# Shaping a minibinder against a Bifidobacterium 8-oxo-dGTP diphosphatase

A methionine projects from a helix of the target, 8-oxo-dGTP diphosphatase from Bifidobacterium, into the middle of a largely nonpolar site for a 79-residue minibinder. All structures and binding outcomes here are computed predictions, with no measurements behind them.

Target sequence: MRTNRTKTTSVAGGAILENGLILCAQRGPGRTLEGCWEFPGGKIKLGESPSEALRREIFEELDCTVQVLEPVCTTMYTYPFGRIALCIQLCRLIQGRPQRSEHRALRWLAPKNLPSLNWAPADRPAEAILTAMDQCFANHHHDHQ

Starting binder: MLTFSFAAIMFSMAAAFGNSKLARELEELRKDPEFRKEAEKLDKEVEERLKKRPPDMREVISEAFEEFRELVERFKRRQ

Here is the predicted structure of the unmutated complex.
């Protein structure tokens, strides 16, 4: 039997893409890091893949259905209240529109504007990757010009 | 600890943002075993740089994408 002091909680989050924008969700009252921004998601249950967890959590929290695409990154982060492994995956919206329910706010932002939000620390590596990759795409399409 | 693959992320971003030309180019390059070896080497080097005392994470990632871009261009010219 393993002790709880060594356990890391596995969490899935989704960078939901639509029309070149990424959905950002602000953590609401009663949650740790209230007011920080995150990619929406939740804990991965035993026996669940990260993709299955993400689809379930997105439907539960936002009342919409996503197609899970490629992973962005997995970040190990230790908070005072626990250690997590956060798997962020790219998603495409396939049915419905995100509805605010548990989050304080929802915002659609272009990747270049993601740094304007106060991200939860575990979400910052994925945010940085998405911003940097968007800059690379923009710069390298000058020769299509 | 941060784990990712440049080729996988670049493909997903290109496809999701409607950049079908880049997505096809990367898909073809992913078939080249020498490209895969160099991309995997770059992925590992970035992970090691991120483990050291900072530089800024954004700077490391941005530099890595420029290095990846140069790798892609080098292999495209060989074709």
């Amino acid at each position: 039997m393993r002790t709880n002091r060594t356990k890391t909680t596995s969490v899935a989050g989704g960078a939901i893409l639509e029309n070149g924008l990424i959905l950002c969700a602000q953590r609401g009252p009663g949650r740790t890091l209230e007011g920080c921004w995150e990619f929406p998601g939740g804990k991965i249950k035993l026996g669940e893949s990260p993709s299955e967890a993400l689809r379930r959590e997105i439907f539960e929290e936002l009342d919409c259905t996503v197609q899970v695409l490629e992973p962005v990154c997995t970040t190990m982060y230790t908070y005072p209240f626990g250690r997590i492994a956060l798997c962020i995956q790219l998603c495409r919206l396939i049915q419905g529109r995100p509805q605010r329910s548990e989050h304080r706010a929802l915002r659609w932002l272009a990747p270049k504007n993601l740094p304007s939000l106060n991200w939860a620390p575990a979400d910052r590596p994925a945010e940085a990757i998405l911003t940097a990759m968007d800059q690379c795409f923009a710069n390298h399409h000058h020769d299509h010009q | 600890m941060l784990t990712f693959s440049f080729a996988a992320i670049m493909f997903s971003m290109a496809a999701a943002f409607g950049n079908s030309k880049l997505a096809r180019e990367l898909e073809e390059l992913r078939k080249d075993p020498e490209f895969r070896k160099e991309a995997e080497k770059l992925d590992k080097e970035v992970e090691e740089r991120l483990k050291k005392r900072p530089p800024d994470m954004r700077e490391v990632i941005s530099e890595a994408f420029e290095e990846f871009r140069e790798l892609v261009e080098r292999f495209k010219r060989r074709q």

That methionine, target M133, meets binder I9, M10 and M13 from helix 1 and F65 from helix 4. The binder's first strand pairs with a target strand, M1 and T3 making backbone hydrogen bonds to target M76 and T74. Mutations are always in the binder, and each trial starts from the parent, the best design so far.

## Trial 1

What does L2E+I9W+L22M+R58E do to the starting design?

It ranks lower, and no reliable pose emerges. In the parent, L2 touches target C73 and P125, I9 sits against target V72, I129 and M133, L22 meets target F137, and R58 forms a salt bridge with target E127. Misplaced charge or crowding by tryptophan could be responsible.

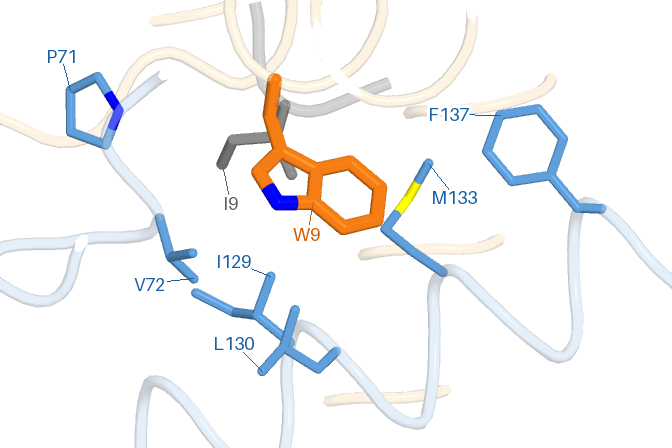
I9W near target V72, I129 and M133, with the old side chain gray, the new one orange and target residues blue. Here and below, any dashes link polar atoms that lie close in one sampled model; the text goes by what most predictions agree on, which may be fewer bonds.

## Trial 2

Can isoleucine replace phenylalanine in helices 1 and 4, as in F17I+F65I?

The result is a poorer predicted binder that cannot be placed with confidence. The parent's F17 rests on target L17 and P111, and its F65 covers target A132, M133 and C136. Shorter, branched isoleucine may fill one or both spaces badly.

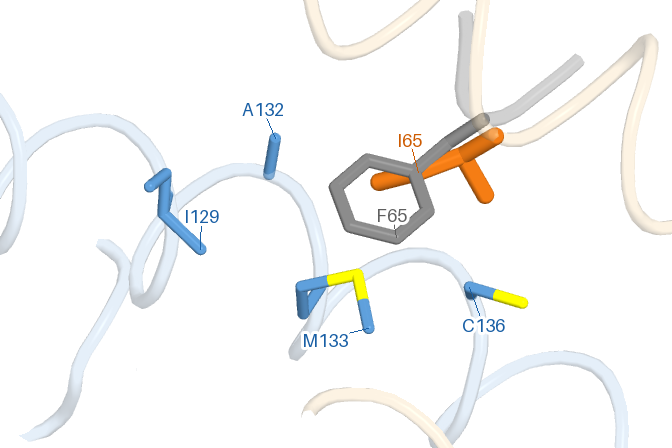
F65I beside target A132, M133 and C136.

## Trial 3

How does M10L+R69F compare with the parent?

It ranks about the same and is not kept. Binder L10 retains target F137 but loses M133, while binder F69 touches target H140 without arginine's hydrogen bond. New packing, including binder F6 against target M133, may compensate.

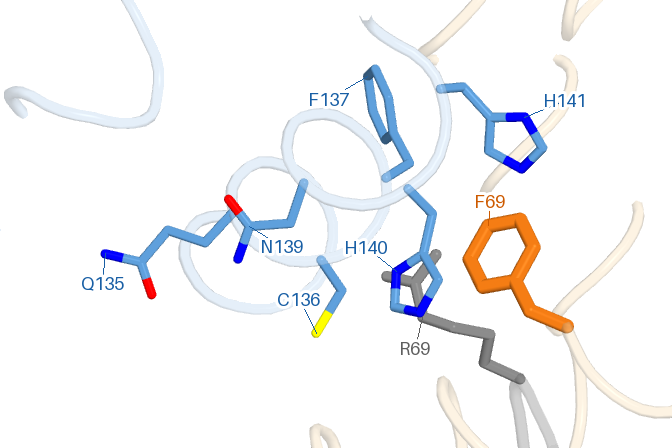
R69F near target C136 and H140.

## Trial 4

What follows from putting asparagines into helix 1 with A8N+F17N?

Predicted affinity hardly changes, so the parent stays. Binder N8 settles against target E70, while N17 gives up the ring's contacts with target L17 and P111. The pose shifts, with binder A16 gaining a backbone hydrogen bond to target G20 and M1 losing its bond to target M76. These changes may cancel.

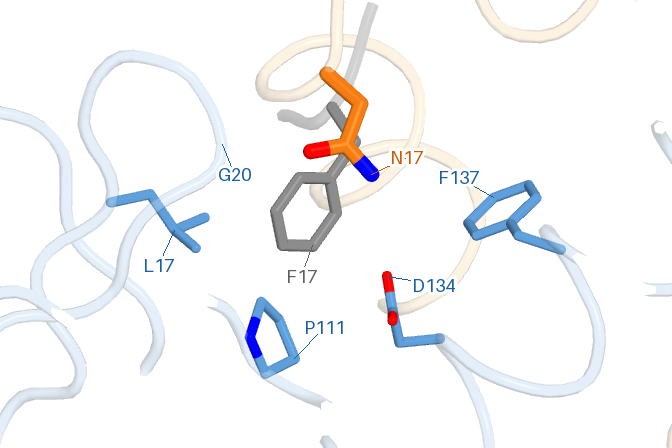
F17N among target L17, G20 and P111.

## Trial 5

Does the negative charge of N19D+R69E matter?

The ranking is essentially level, and the parent stands. The binder's loop residue 19 only grazes target H141 in either form. Binder E69 stays against target H140, losing the hydrogen bond and the contact with target C136. Both positions seem peripheral enough to accept charge.

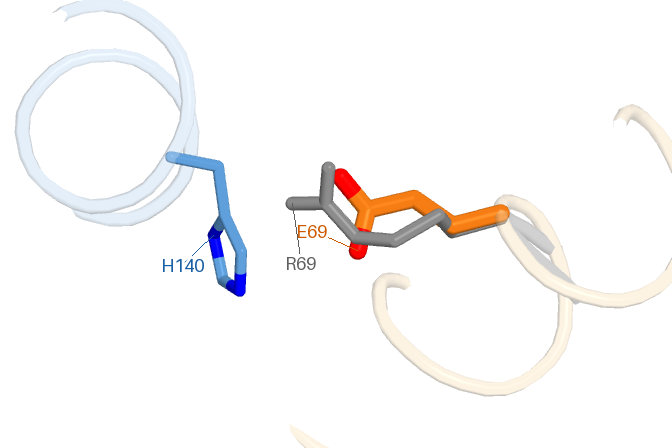
R69E beside target H140, with the old binder laid onto the new pose.

## Trial 6

What happens when helix 4 carries F65M+R69E?

The modelled interface holds roughly steady, and neither mutation is adopted. Binder M65 keeps target C136 but leaves A132 and M133, while binder E69 hydrogen-bonds to target H140. The strand pairing also disappears, so the contacts do not readily explain the even result.

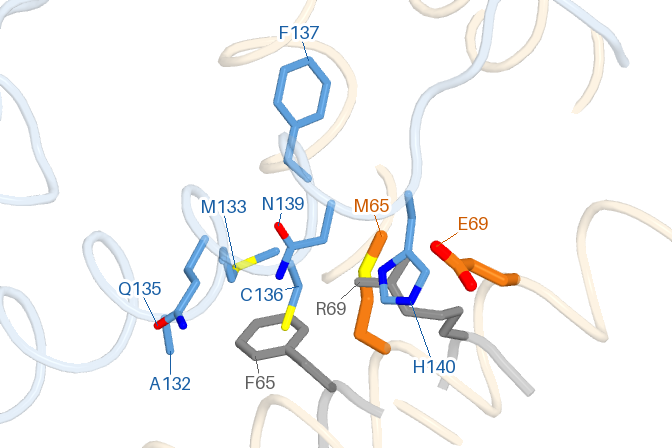
R69E and F65M near target M133, C136 and H140.

## Trial 7

How does the polar pair L2E+F65Q fare?

Predicted affinity decreases, and the pose becomes uncertain. Binder L2 had lain against target C73 and P125, and F65 against target A132, M133 and C136. These mostly nonpolar surfaces probably offer polar groups little in return for shedding water.

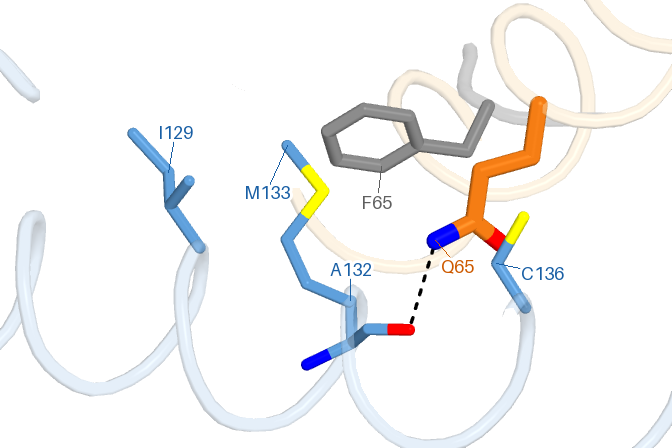
F65Q facing target A132, M133 and C136.

## Trial 8

What do the tyrosines of M13Y+F65Y bring?

The design ranks far higher and becomes the parent. Binder Y13 leaves target L90, keeps L130 and M133, and adds D134 and F137. Binder Y65 shifts from target A132 and M133 toward F137 and H140, retaining C136. Broad rings with polar tips plausibly suit this mixed stretch of helix, though neither mutation is tested alone. Binder R30 also gains a salt bridge to target E70, as R58 loses its bridge to target E127.

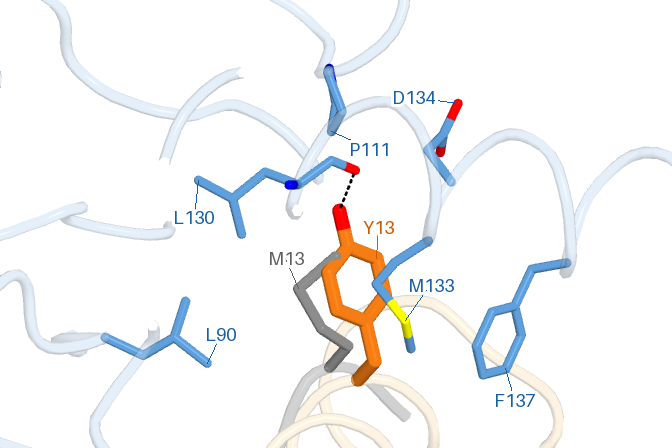
M13Y against target L130, M133, D134 and F137.

## Trial 9

Where does L2H+R58H leave the new parent?

The variant probably ranks lower and is set aside. Binder H2 trades target C73 for T75 while keeping P125. Binder H58 meets target T131 and A132 and hydrogen-bonds to Q135, where arginine only brushed A132. Losing leucine's nonpolar packing may outweigh those gains.

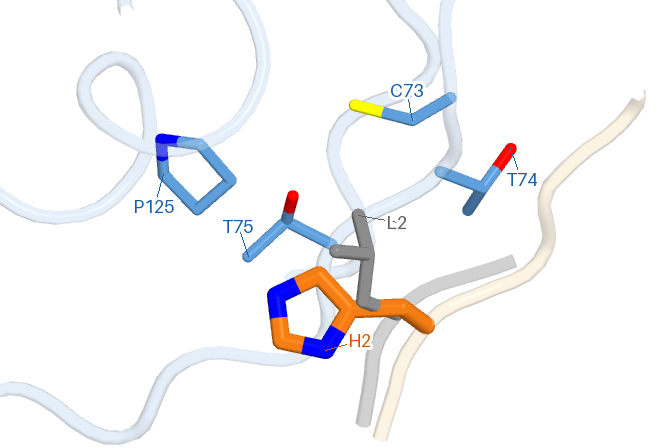
L2H near target C73, T75 and P125.

## Trial 10

What comes of shortening side chains with S12G+R69T?

The modelled interface improves, and both mutations carry forward. Binder G12 only skims target E70, which serine packed against, and T69 drops arginine's hydrogen bond, made in this parent to target H141. Those losses do not explain the gain, although binder A16 now reaches target L17, perhaps because helix 1 can settle closer.

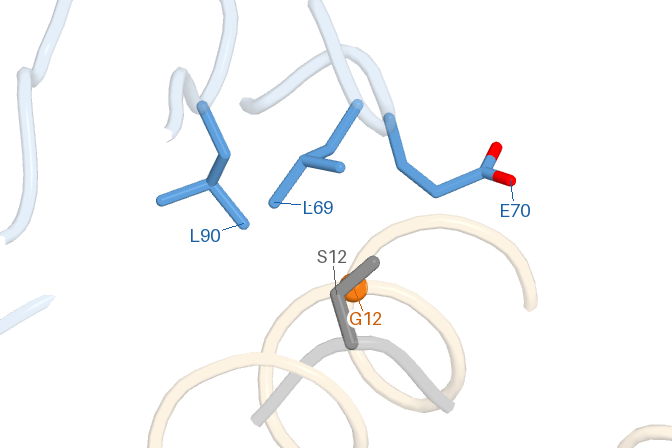
S12G beside target L69, E70 and L90.

## Trial 11

How does M10H+G12F+A16L+G18A, in and just after helix 1, perform?

It ranks below the parent. Binder H10 and A18 pick up packing with target F137, F12 lies on target L69 and E70, and L16 adds target L69. However, the salt bridge from binder R30 to target E70 disappears, possibly disturbed by the bulky ring at position 12.

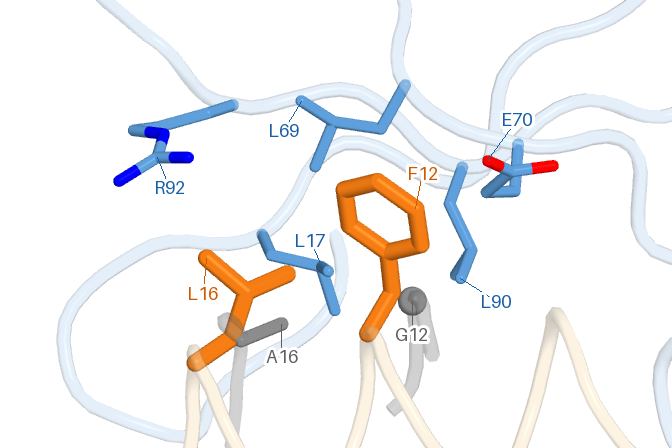
A16L and G12F near target L17, L69 and E70.

## Trial 12

What is the effect of L2E+Y65F?

This is a poorer predicted binder. Binder E2 abandons target C73 and P125 for T74, and the flanking backbone hydrogen bonds vanish. Binder F65 keeps tyrosine's packing but loses its hydrogen bond to target H141. The unpaired strand looks the likelier cause, though the mutations are not separated.

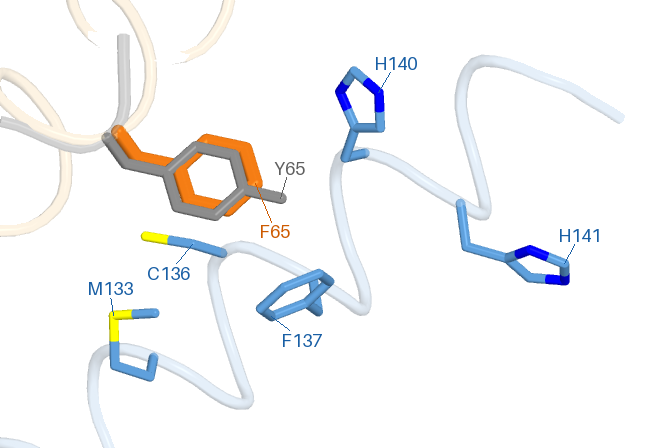
Y65F beside target C136, F137, H140 and H141.

## Trial 13

How does the site respond to L2E+F11H+Y13I+A16F?

The modelled interface deteriorates sharply. Binder E2 loses steady contact and the strand unpairs again, while H11 lets go of target E70. Binder I13 still touches target M133 and F137 but cannot make tyrosine's hydrogen bond to D134. Binder F16 spreads from target L17 onto E18, L69 and R92, apparently without making up the difference.

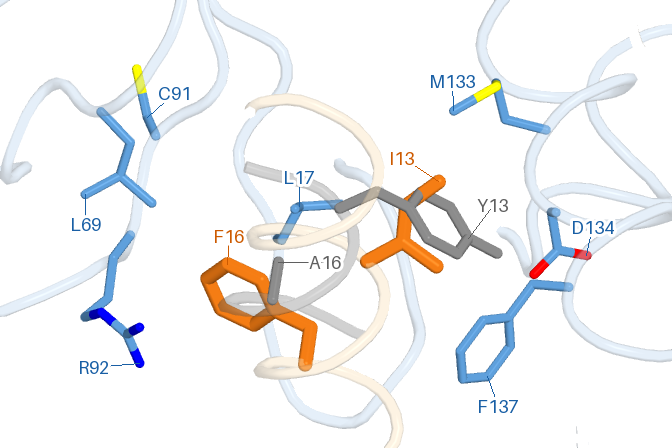
Y13I and A16F with target L17, R92, M133 and D134.

## Trial 14

What about the smaller nonpolar residues of F4I+I9V?

Predicted affinity increases, making this the parent. Binder I4, in the loop after the strand, keeps target I129 and releases C73. Binder V9 keeps target V72 and M133 and releases I129. Less bulk may let the loop approach, since binder S5 gains a backbone hydrogen bond to target V72 and packing against P71.

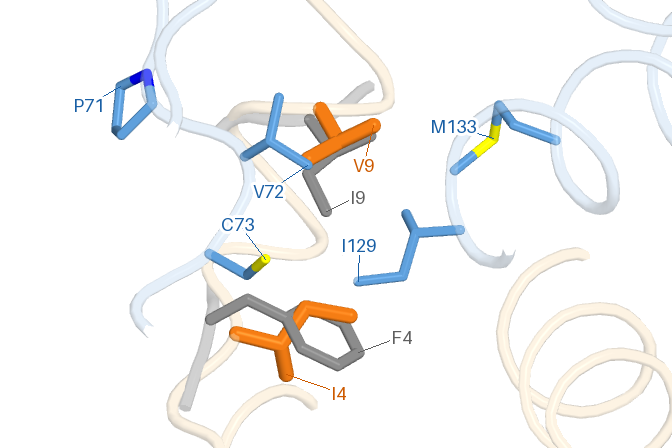
I9V and F4I near target V72, I129 and M133.

## Trial 15

Which way does S5A+I61F move the ranking?

The design ranks lower. Binder A5 preserves serine's contacts, and F61 in helix 4 adds target I129 to A132 and M133. The contacts give no clear reason, though the rigid ring may fit awkwardly.

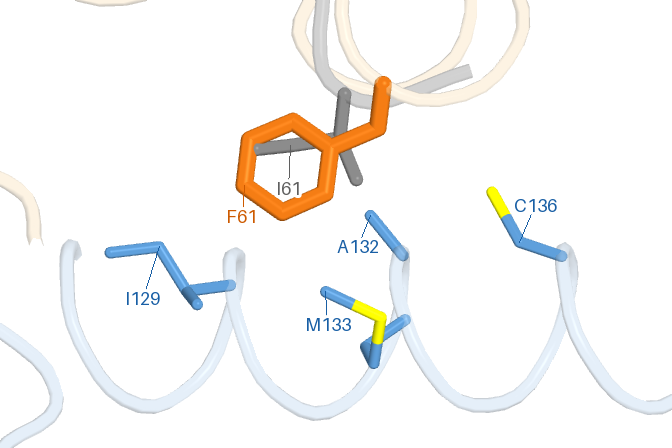
I61F against target I129, A132 and M133.

## Trial 16

What results from A8L+Y65T?

Predicted affinity decreases steeply. Binder L8 adds target E70 to P71, and binder T65 still touches target C136 and F137, but binder S5 loses its backbone bond and F11 leaves target E70. Leucine may displace the loop, or threonine may cover too little of the target helix.

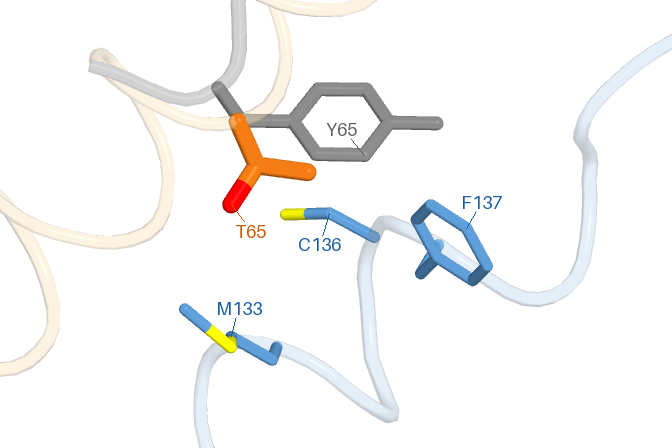
Y65T near target M133, C136 and F137.

## Trial 17

Does S5Q+A16L make a difference?

The ranking barely moves, so the parent remains. Binder Q5 keeps target P71 but loses the backbone bond to V72. Binder L16 extends from target L17 to L69, L90 and R92, which may offset that loss.

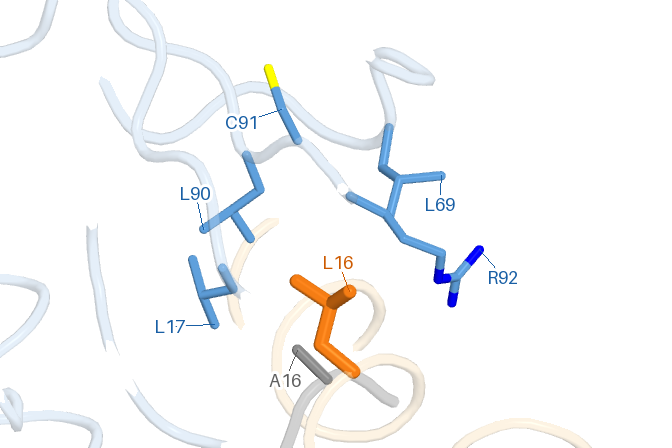
A16L among target L17, L69, L90 and R92.

## Trial 18

How does L22K+E66Q, in helices 2 and 4, turn out?

The modelled interface deteriorates. Binder K22 loses leucine's contact with target F137, while position 66 has no stable target partner before or after. Removing nonpolar cover from that ring is a plausible cause, despite a new backbone hydrogen bond from binder A15 to target R92.

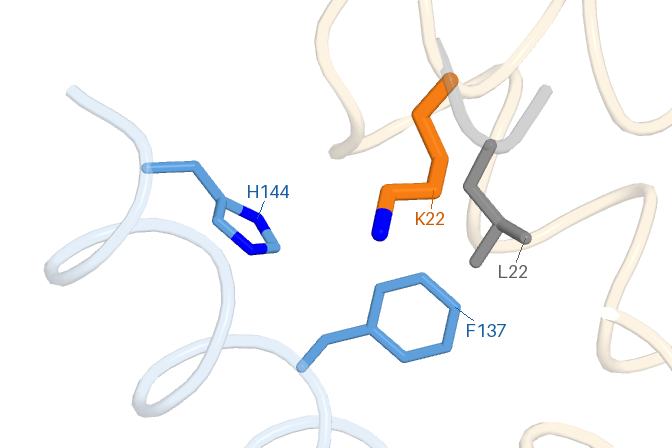
L22K near target F137 and H144.

## Trial 19

What does L2I+M57F+I61L+Y65F yield?

It gives a better predicted binder, and all the mutations are kept. Binder I2 holds target P125 while releasing C73 and T75. Along helix 4, F57 trades target I129 for P125, L61 moves from target A132 and M133 to A128 and I129, and F65 leaves target F137 to span I129, A132, M133 and C136. Binder R58 regains its salt bridge to target E127, although S5 loses its backbone bond. The helix seems to repack as a unit, which could explain why Y65F fares differently here than alongside L2E.

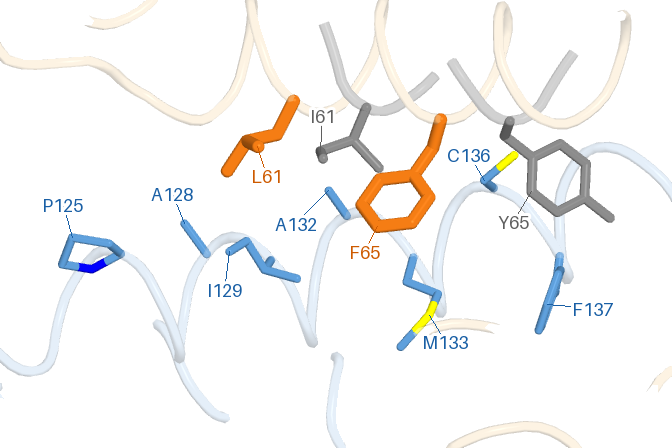
Y65F and I61L against target A128, I129, A132 and M133.

## What the target wants

The design from trial 19 is the overall best, ranking far higher than the start with a confidently predicted interface. It carries L2I+F4I+I9V+S12G+M13Y+M57F+I61L+R69T.

Final binder: MITISFAAVMFGYAAAFGNSKLARELEELRKDPEFRKEAEKLDKEVEERLKKRPPDFREVLSEAFEEFTELVERFKRRQ

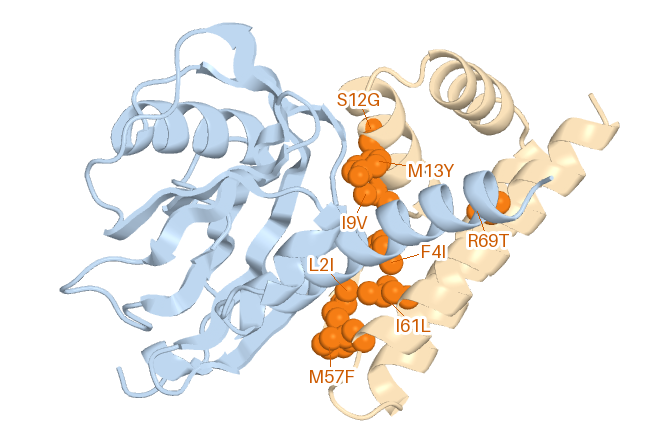
The final complex, with the target pale blue, the binder pale orange and side chains that differ from the start as orange spheres.

The predictions favor nonpolar cover along the target helix from P125 to F137. Binder I4, V9, M10, L22, F57 and L61 supply it, together with an aromatic ring at 65 and a tyrosine at 13 that also hydrogen-bonds to target D134. They favor leucine or isoleucine at binder position 2, within a strand paired to target T74 and M76, and a small residue at 12. At the edges, binder R30 and R58 complement target E70 and E127, while binder position 69 tolerates varied chemistry.

Because mutations came in groups, what to avoid is inferred. The predictions lean against charge at binder positions 2 and 22, large rings at 9, 12 and 61, and short branched side chains at 13 and 65.